Student: What part of the target does this antibody Fv cover?

Tutor: A patch of helices and neighbouring loops, with a little strand, on an anti-sigma factor antagonist from Bacillota.

Student: The target sequence is: MNVTERTVGDIAIVAIEGRLDANTSGVLEGTFVQLVEQGRTKFIFNLSKLDYVSSAGLRILLVAAKKMKALKGSLALIEMTDNVREVFDMSGFSAIFSIYATEAEATQALSE
The starting Fv is: VH: EVQLVQSGAEVKKPGESLKISCKGSGYTSTIFFIGWVRQMPGKGLEWMGDILLGNSRAYYSEKFKVQVTISADKSISTAYLQWSSLKASDTAMYYCAREELKTTPYLLYWGQGTLVTVSS VL: DIVMTQTPLSLSVTPGQPASISCRSSQSLVNGGDGDDLHWYLQKPGQSPQLLIYEASNRFEGVPDRFSGSGSGTDFTLKISRVEAEDVGVYYCMQSLQEPYTFGQGTKVEIK

Backbone model:
């Protein structure tokens, strides 16, 4: 699993590639924690190259969303594949997260 | 041990400016909120707003949004509450408090309070 | 804004007797987590407020076990099983479900 990051304004954009499960979630968690310690409170997670997400993987995304809420920040998920979106829908997670089709839509929504 | 020490009592006249401080110690991170609470003489508690020390982003109760400025200097672990032009109705005790970092925050550690008296 | 209403506003209590303070919110404080977003504070004469109960029913460390919180949704109660002289002061409930965070009017507890 690979995680890359870049910044647009005050928004951290984190691209997640490969599998998100109990064995790989530490990479995402480590990147996220580092950015939060730098004072980042607005995030877009780009899921366009996410092939697979387990229940352990969904849990890490939930922890990140709860952390942003506690910091009065924002977390958006973008470019979800149909396969991953189905897992979110079946798990009831679609109602918990702010989900957008594109980076532009998410950037506009998180801009204030 | 977390401690919040506020600046000393102030006696001011209407129209004067004022900046009071809340300095924290005993913590290893700047990723937390410091809230400000007003207590007018003989009255209850009013949450005024708070600030995330790590990025200095302030949030205000609408009642206080145009009346005060909340700011911070994370390098010295200090939050500030500031008036550009005091009114007699600003006479109150002002507390700072550290908010527990949760989706359901509560005011865990309180400063000793700063009494601000505004009179002619 | 969420309005917090405390009753009674004043109590005179014989030492050793129980006391009960009610707090009612204008809307539900359920957050889906461990407890509702309702907290209790005591302000002793000449002192800063201090936390007693967080999330409706959790006693803060160092708070005597004669203090207990209960309730959910819109109706909450703080109980003192045996009032002692050191319990004098003004008790406040506070909600933190949404900004602005709001306090009840306070309940002054005195010893008769």
């Amino acid at each position: 699993m690979n995680v890359t990051e870049r910044t647009v304004g005050d928004i951290a954009i984190v691209a997640i590639e490969g599998r998100l499960d109990a064995n790989t979630s530490g990479v995402l968690e480590g990147t996220f924690v580092q950015l939060v310690e730098q004072g980042r409170t607005k995030f877009i997670f780009n899921l366009s190259k996410l092939d697979y997400v387990s229940s352990a993987g969904l849990r890490i995304l939930l922890v990140a969303a709860k952390k942003m809420k506690a910091l009065k920040g924002s977390l958006a998920l973008i470019e979800m594949t149909d396969n991953v979106r189905e897992v979110f829908d079946m798990s009831g997670f679609s109602a918990i997260f702010s989900i957008y089709a594109t980076e532009a839509e998410a950037t506009q929504a998180l801009s204030e | 041990e977390v401690q919040l020490v506020q600046s000393g009592a102030e006696v001011k006249k209407p129209g004067e400016s004022l900046k009071i401080s809340c300095k924290g110690s005993g913590y290893t991170s700047t990723i937390f909120f410091i809230g400000w609470v007003r207590q007018m003489p003989g009255k209850g508690l009013e949450w005024m707003g708070d600030i995330l020390l790590g990025n200095s982003r302030a949030y205000y109760s609408e009642k206080f949004k145009v009346q005060v400025t909340i700011s911070a200097d994370k390098s010295i672990s200090t939050a500030y509450l500031q008036w550009s032009s005091l009114k007699a109705s600003d006479t109150a005790m002002y507390y700072c408090a550290r908010e527990e970092l949760k989706t359901t925050p509560y005011l865990l550690y309180w400063g000793q309070g700063t009494l601000v008296t505004v009179s002619s | 804004d969420i309005v917090m209403t405390q009753t009674p506003l004043s109590l005179s209590v014989t030492p050793g007797q129980p006391a009960s303070i009610s707090c009612r919110s204008s809307q539900s404080l359920v957050n889906g987590g461990d407890g509702d977003d309702l907290h209790w504070y005591l302000q002793k004469p000449g002192q800063s407020p201090q936390l007693l109960i967080y999330e409706a029913s959790n006693r803060f460390e160092g708070v005597p076990d004669r203090f207990s919180g209960s309730g959910s949704g819109t109706d909450f109660t703080l109980k003192i099983s045996r009032v002692e002289a050191e319990d004098v002061g003004v008790y406040y409930c506070m909600q933190s479900l949404q900004e602005p965070y709001t306090f009840g009017q306070g309940t002054k507890v005195e010893i008769k």
How should I read the results?

Tutor: Every structure and binding outcome here comes from computational prediction, not measurement. Binder residues carry HC or LC for heavy or light chain, numbered sequentially along each; all others belong to the target. Each variant is built on the running best and compared with it.

Student: Does LC Y101H make the association less stable?

Tutor: Yes, it is predicted to be less stable. Neither the start nor this CDR-L3 variant has a reliable pose, so contacts cannot say why. The start remains the running best.

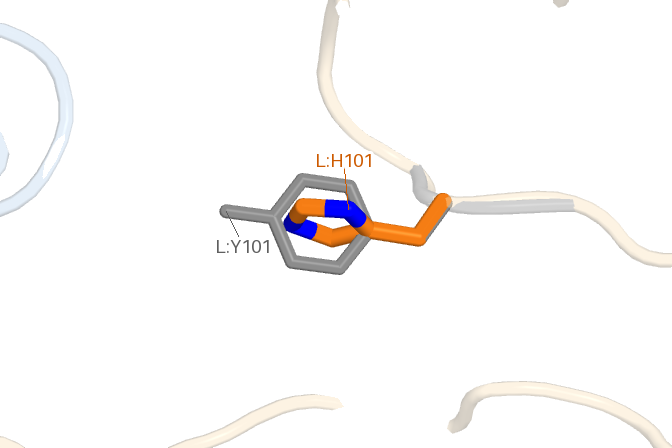
LC Y101H, with no target residue near enough to draw; close-ups show old side chains gray, new ones orange and target residues blue. Here and below, any dashes link polar atoms that lie close in one sampled model; the text goes by what most predictions agree on, which may be fewer bonds.

Student: Is HC L101N a gain, a loss or neutral for binding?

Tutor: A predicted loss, so leucine stays. With either residue in CDR-H3, the binder's placement is too uncertain to explain the difference.

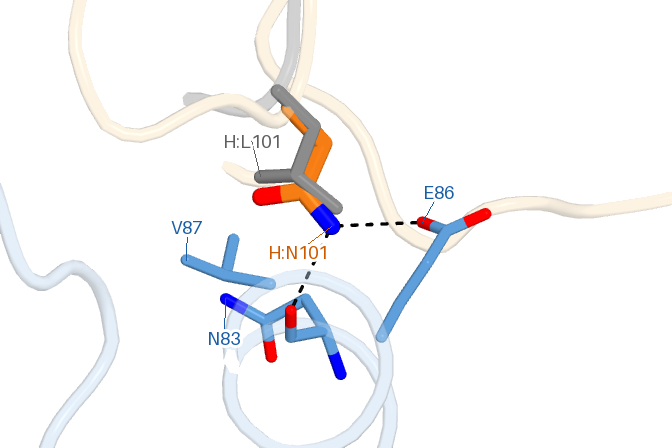
HC L101N, with target Asn83, Glu86 and Val87.

Student: HC L101P: good idea or bad for binding?

Tutor: Good: predicted affinity rises sharply, making this the running best. Where the leucine design had no dependable pose, HC Pro101 rests against target Leu71, a nonpolar helix residue. Proline restricts the backbone, so it may hold CDR-H3 in a shape that fits, which neither leucine nor asparagine would enforce.

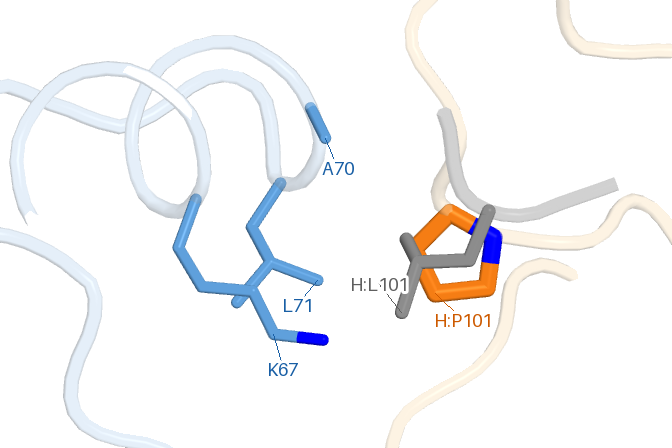
HC L101P, with target Lys67, Ala70 and Leu71.

Student: Do HC N55H and HC Y59A together destabilize the complex?

Tutor: Yes, greatly, in the prediction. In CDR-H2, HC Asn55 lies against target Gly39 and hydrogen-bonds to its backbone and to Thr41. HC Tyr59 lies against target Lys72 and bonds to its backbone. The variant has no reliable pose, and the pair alone cannot tell us which mutation is responsible.

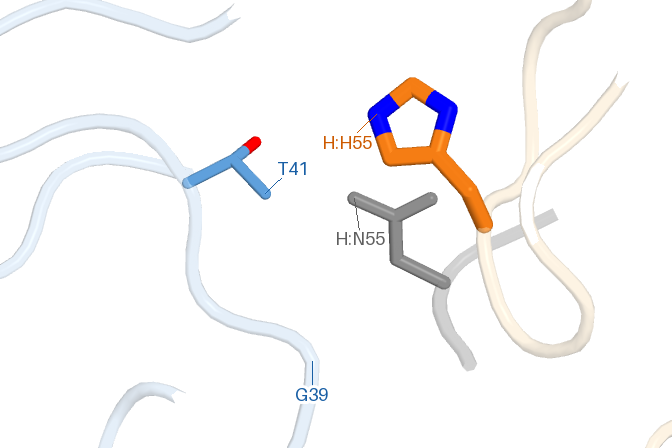
HC N55H from the paired mutations, with target Gly39 and Thr41.

Student: How would you label HC F33D: gain, loss or neutral?

Tutor: A large predicted loss. HC Phe33 in CDR-H1 presses against target Leu71 and Lys72, whereas with aspartate the binder cannot be placed confidently. An acid near lysine may sound attractive, but this spot probably needs a ring to cover the leucine and the lysine's hydrocarbon stem.

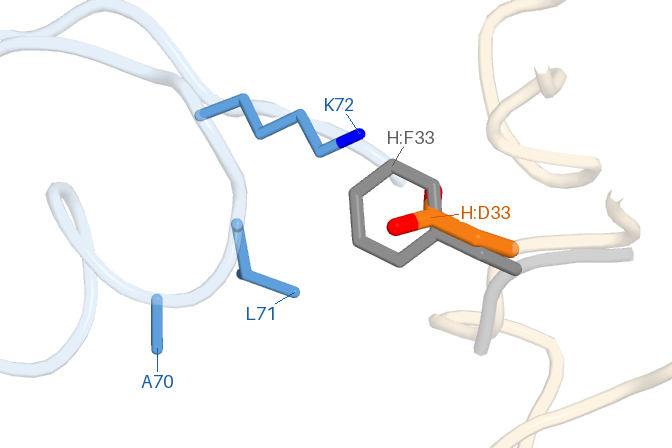
HC F33D, with target Ala70, Leu71 and Lys72.

Student: Is HC N55H by itself a good move?

Tutor: No, predicted binding drops steeply. The pose with bonds to target Gly39 and Thr41 gives way to an uncertain one. Histidine can hydrogen-bond too, but its ring may not match the geometry of asparagine's amide. This mutation is damaging alone, while the effect of HC Y59A remains unknown.

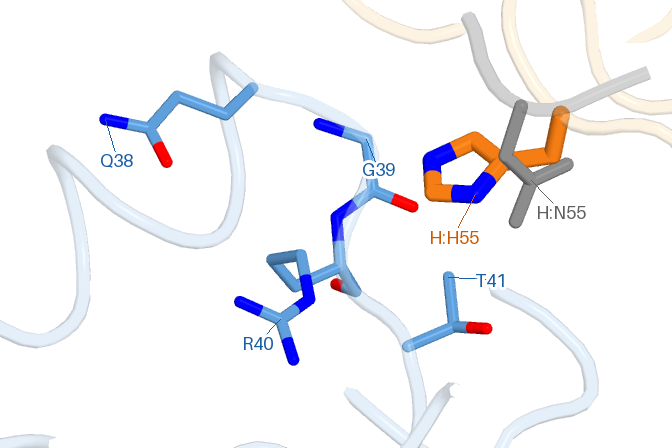
HC N55H, with target Gln38, Gly39, Arg40 and Thr41.

Student: Does HC R57A weaken the association?

Tutor: Yes, the modelled association is far less stable. HC Arg57 in CDR-H2 forms a salt bridge with target Glu112, although it also sits near the positive Lys42. Alanine leaves no trustworthy pose, suggesting that the long, charged side chain is worth more than that repulsion costs.

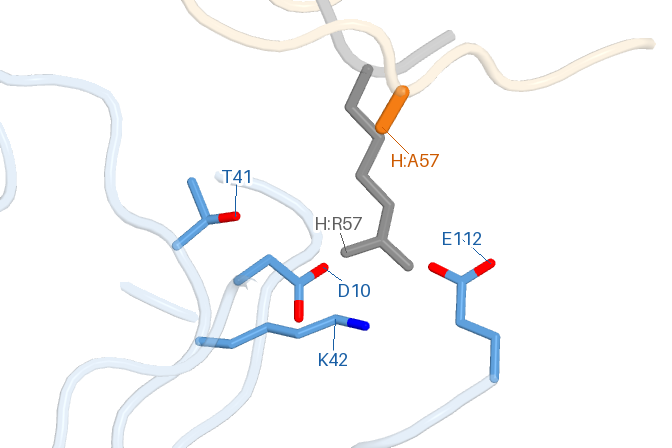
HC R57A, with target Asp10, Thr41, Lys42 and Glu112.

Student: Gain, loss or neutral for HC N55S?

Tutor: A large computed loss, with no settled pose. Serine is polar but shorter, and may be unable to reach both target Gly39 and Thr41 as asparagine does. Since a larger and a smaller polar residue both fare badly, precise reach seems to matter.

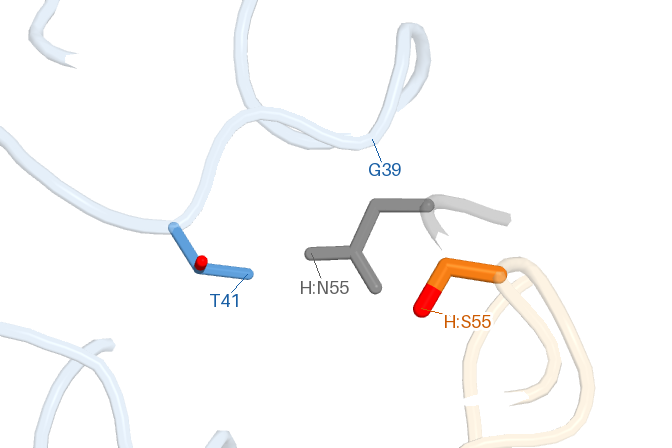
HC N55S, with target Gly39 and Thr41.

Student: What about HC R57E, good idea or bad?

Tutor: Bad; expected binding falls a long way, and the placement becomes uncertain. Glutamate could in principle pair with target Lys42, but it puts a negative charge where arginine paired with Glu112. As with alanine, removing the repulsion apparently cannot make up for losing arginine.

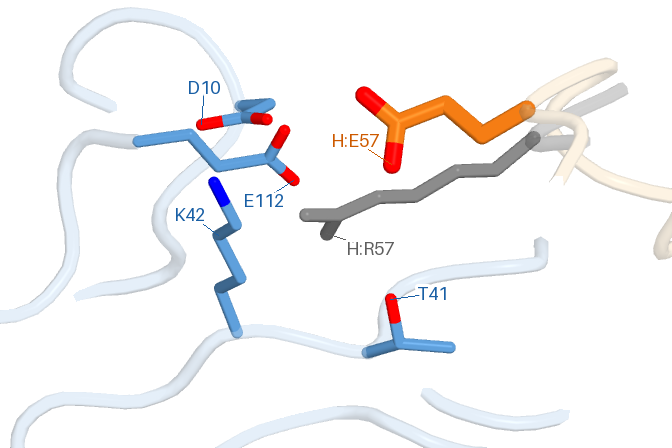
HC R57E, with target Asp10, Thr41, Lys42 and Glu112.

Student: Do HC G54A and LC G33W make the complex less stable?

Tutor: No, it is predicted to be more stable, and both enter the running best. HC Gly54 grazes target Gln38 and Gly39, while alanine grazes only Gly39. In CDR-L1, LC Gly33 has no consistent contact, but tryptophan spreads over target Leu62, Ala65, Lys66 and Ile96, a helical surface with plenty of hydrocarbon for a broad ring.

Other contacts appear too: HC Thr103 meets target Lys69, LC Asp34 forms a salt bridge with Lys66, and LC Tyr101 hydrogen-bonds to Lys72. Neither mutation is tested alone, so the credit belongs to the pair.

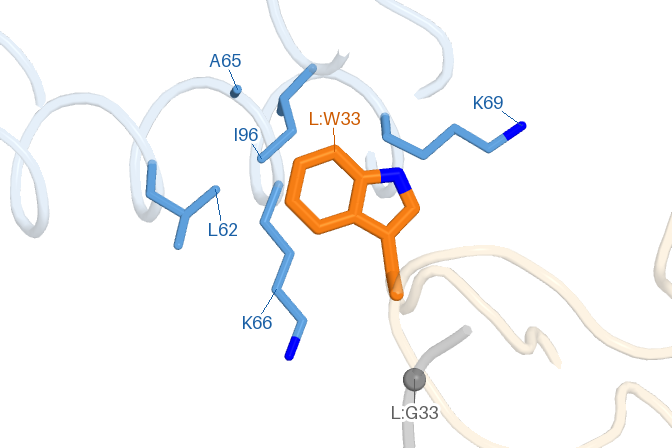
LC G33W, with target Leu62, Ala65, Lys66, Lys69 and Ile96.

Student: Which label fits HC F33H with HC A54Y?

Tutor: Loss, and a large one, as predicted. No convincing pose remains. Histidine is more polar than the phenylalanine covering target Leu71 and Lys72, and tyrosine may crowd the loop where alanine just brushes Gly39. Either or both could be responsible.

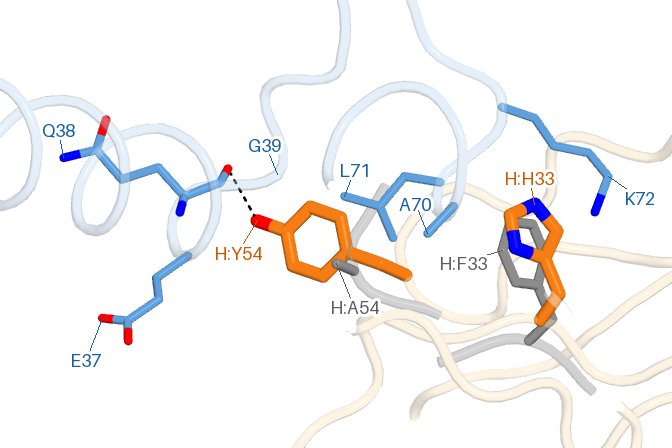
HC F33H and HC A54Y, with target Glu37 to Gly39 and Ala70 to Lys72.

Student: Is HC T103N good or bad for binding?

Tutor: Bad; predicted binding drops. HC Thr103 in CDR-H3 nestles against target Lys66 and Lys69, while asparagine only skims Lys66. HC Pro101 picks up a contact with target Ala70, apparently too little to compensate. Threonine's branched shape and methyl group may suit the lysine stems better.

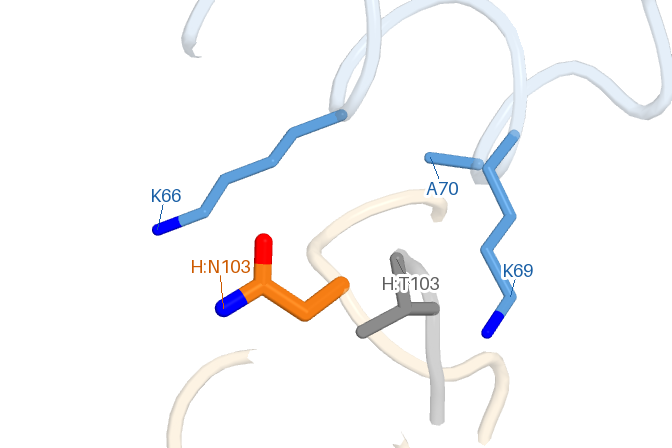
HC T103N, with target Lys66, Lys69 and Ala70.

Student: Does LC E99L loosen the association?

Tutor: Yes, computed stability falls sharply. LC Glu99 in CDR-L3 lies against target Lys72 and forms a salt bridge with it; with leucine, the pose is unreliable. Leucine offers similar bulk without the charge, so the charge pairing is probably what counts.

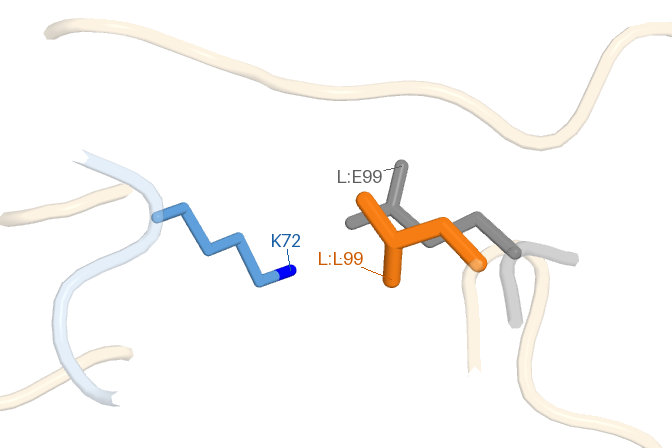
LC E99L, with target Lys72.

Student: Is LC G32M a gain, a loss or neutral?

Tutor: A predicted gain, and it becomes the running best. Glycine here in CDR-L1 makes no lasting contact, while methionine lightly touches target Ile96. HC Thr103 also gains contact with target Ala70, and HC Asn55 stops packing against Gly39 but keeps its hydrogen bonds. Methionine may extend the nonpolar patch beside LC Trp33, though so light a touch explains the gain only partly.

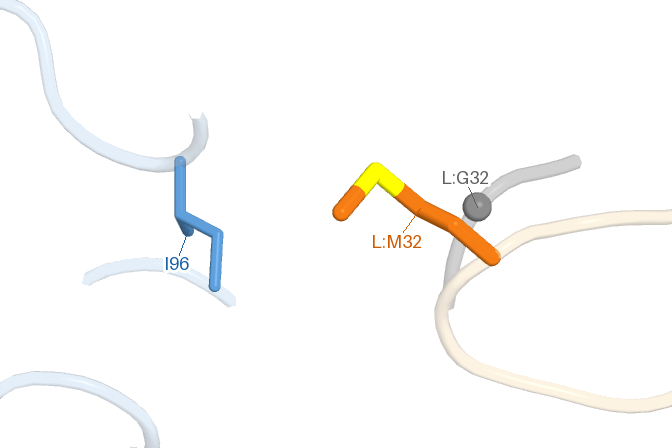
LC G32M, with target Ile96.

Student: HC N55Y plus LC E99N: good idea or bad?

Tutor: Bad; modelled affinity drops a great deal. HC Tyr55 leans on target Gly39 and Thr41 and bonds to the backbone of Val36, but asparagine's hydrogen bonds are gone. LC Asn99 has no steady contact, giving up the salt bridge to target Lys72.

Meanwhile HC Arg57 gains packing and a hydrogen bond with target Thr41, HC Ile31 loses Glu37 and Leu71, and HC Thr103 loses Ala70. New contacts can accompany a poorer interface, and here the blame cannot be divided between the mutations.

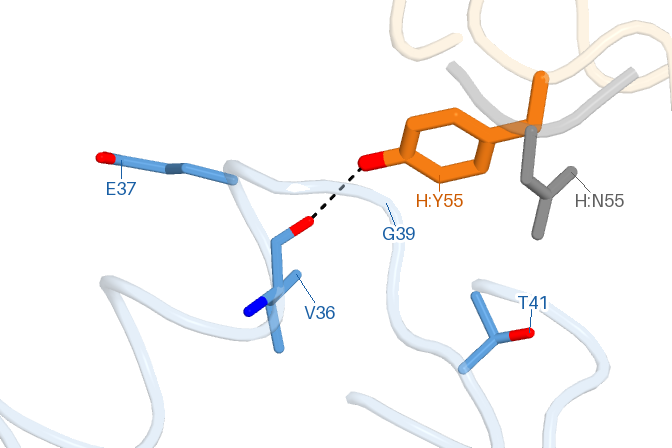
HC N55Y, with target Val36, Glu37, Gly39 and Thr41.

Student: Does HC K102W make the association less stable?

Tutor: Yes, far less stable in the prediction. HC Lys102 hardly reaches target Ala70, whereas tryptophan settles against Lys67. However, HC Thr103 loses target Lys69 and Ala70, and HC Asn55 loses its bond to Thr41. The bulky ring seems to win its own contact by shifting others out of place, so lysine stays.

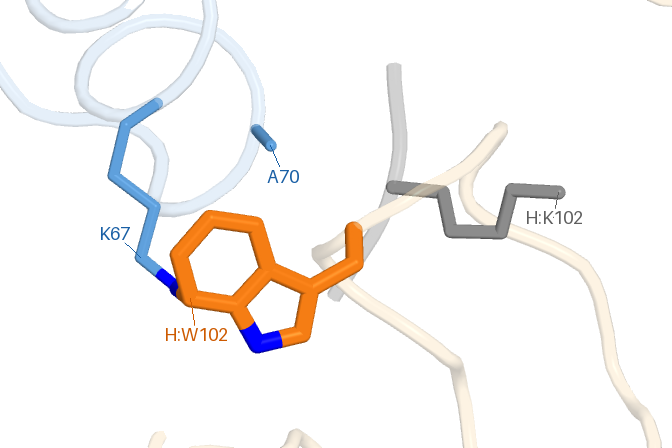
HC K102W, with target Lys67 and Ala70.

Student: Which design ranks highest overall?

Tutor: The one carrying HC L101P, HC G54A, LC G33W and LC G32M. It is predicted to bind far better than the start, with moderate confidence in its interface.
Its sequence is: VH: EVQLVQSGAEVKKPGESLKISCKGSGYTSTIFFIGWVRQMPGKGLEWMGDILLANSRAYYSEKFKVQVTISADKSISTAYLQWSSLKASDTAMYYCAREEPKTTPYLLYWGQGTLVTVSS VL: DIVMTQTPLSLSVTPGQPASISCRSSQSLVNMWDGDDLHWYLQKPGQSPQLLIYEASNRFEGVPDRFSGSGSGTDFTLKISRVEAEDVGVYYCMQSLQEPYTFGQGTKVEIK

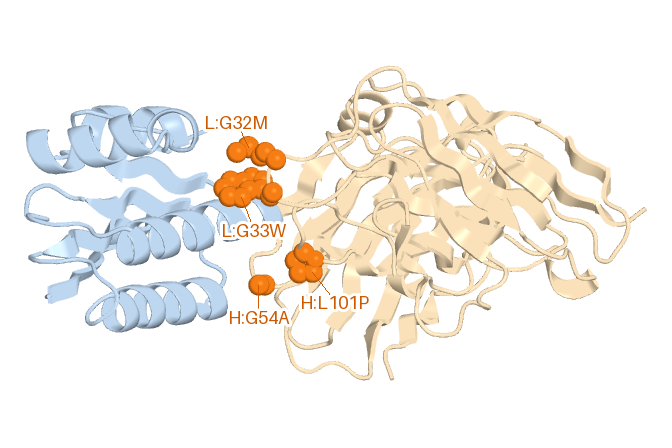
The whole final complex, with the target pale blue, the binder pale orange and side chains that differ from the start as orange spheres.

Student: So what does this target want from a binder?

Tutor: The predictions favor surrounding target Lys72 with acids and aromatic rings: salt bridges from HC Asp50 and LC Glu99, hydrogen bonds from HC Tyr59 and LC Tyr101, and packing from HC Phe33, which also covers Leu71 alongside HC Ile31. At the target's Gly39 and Thr41 loop, they favor the amide of HC Asn55.

Along the helices, they favor compact HC Thr103, acidic LC Asp34 opposite target Lys66, and nonpolar bulk near Ile96 from LC Met32 and LC Trp33, the latter assessed only together with HC Ala54. HC Pro101 probably helps through loop shape. HC Arg57 outranks alanine and glutamate, although its bridge to target Glu112 is not evident in the final model.

They argue against an acid at HC 33, histidine or serine at HC 55, histidine at LC 101, removing the charge at LC 99, and adding bulk at HC 102 at the expense of neighbouring contacts.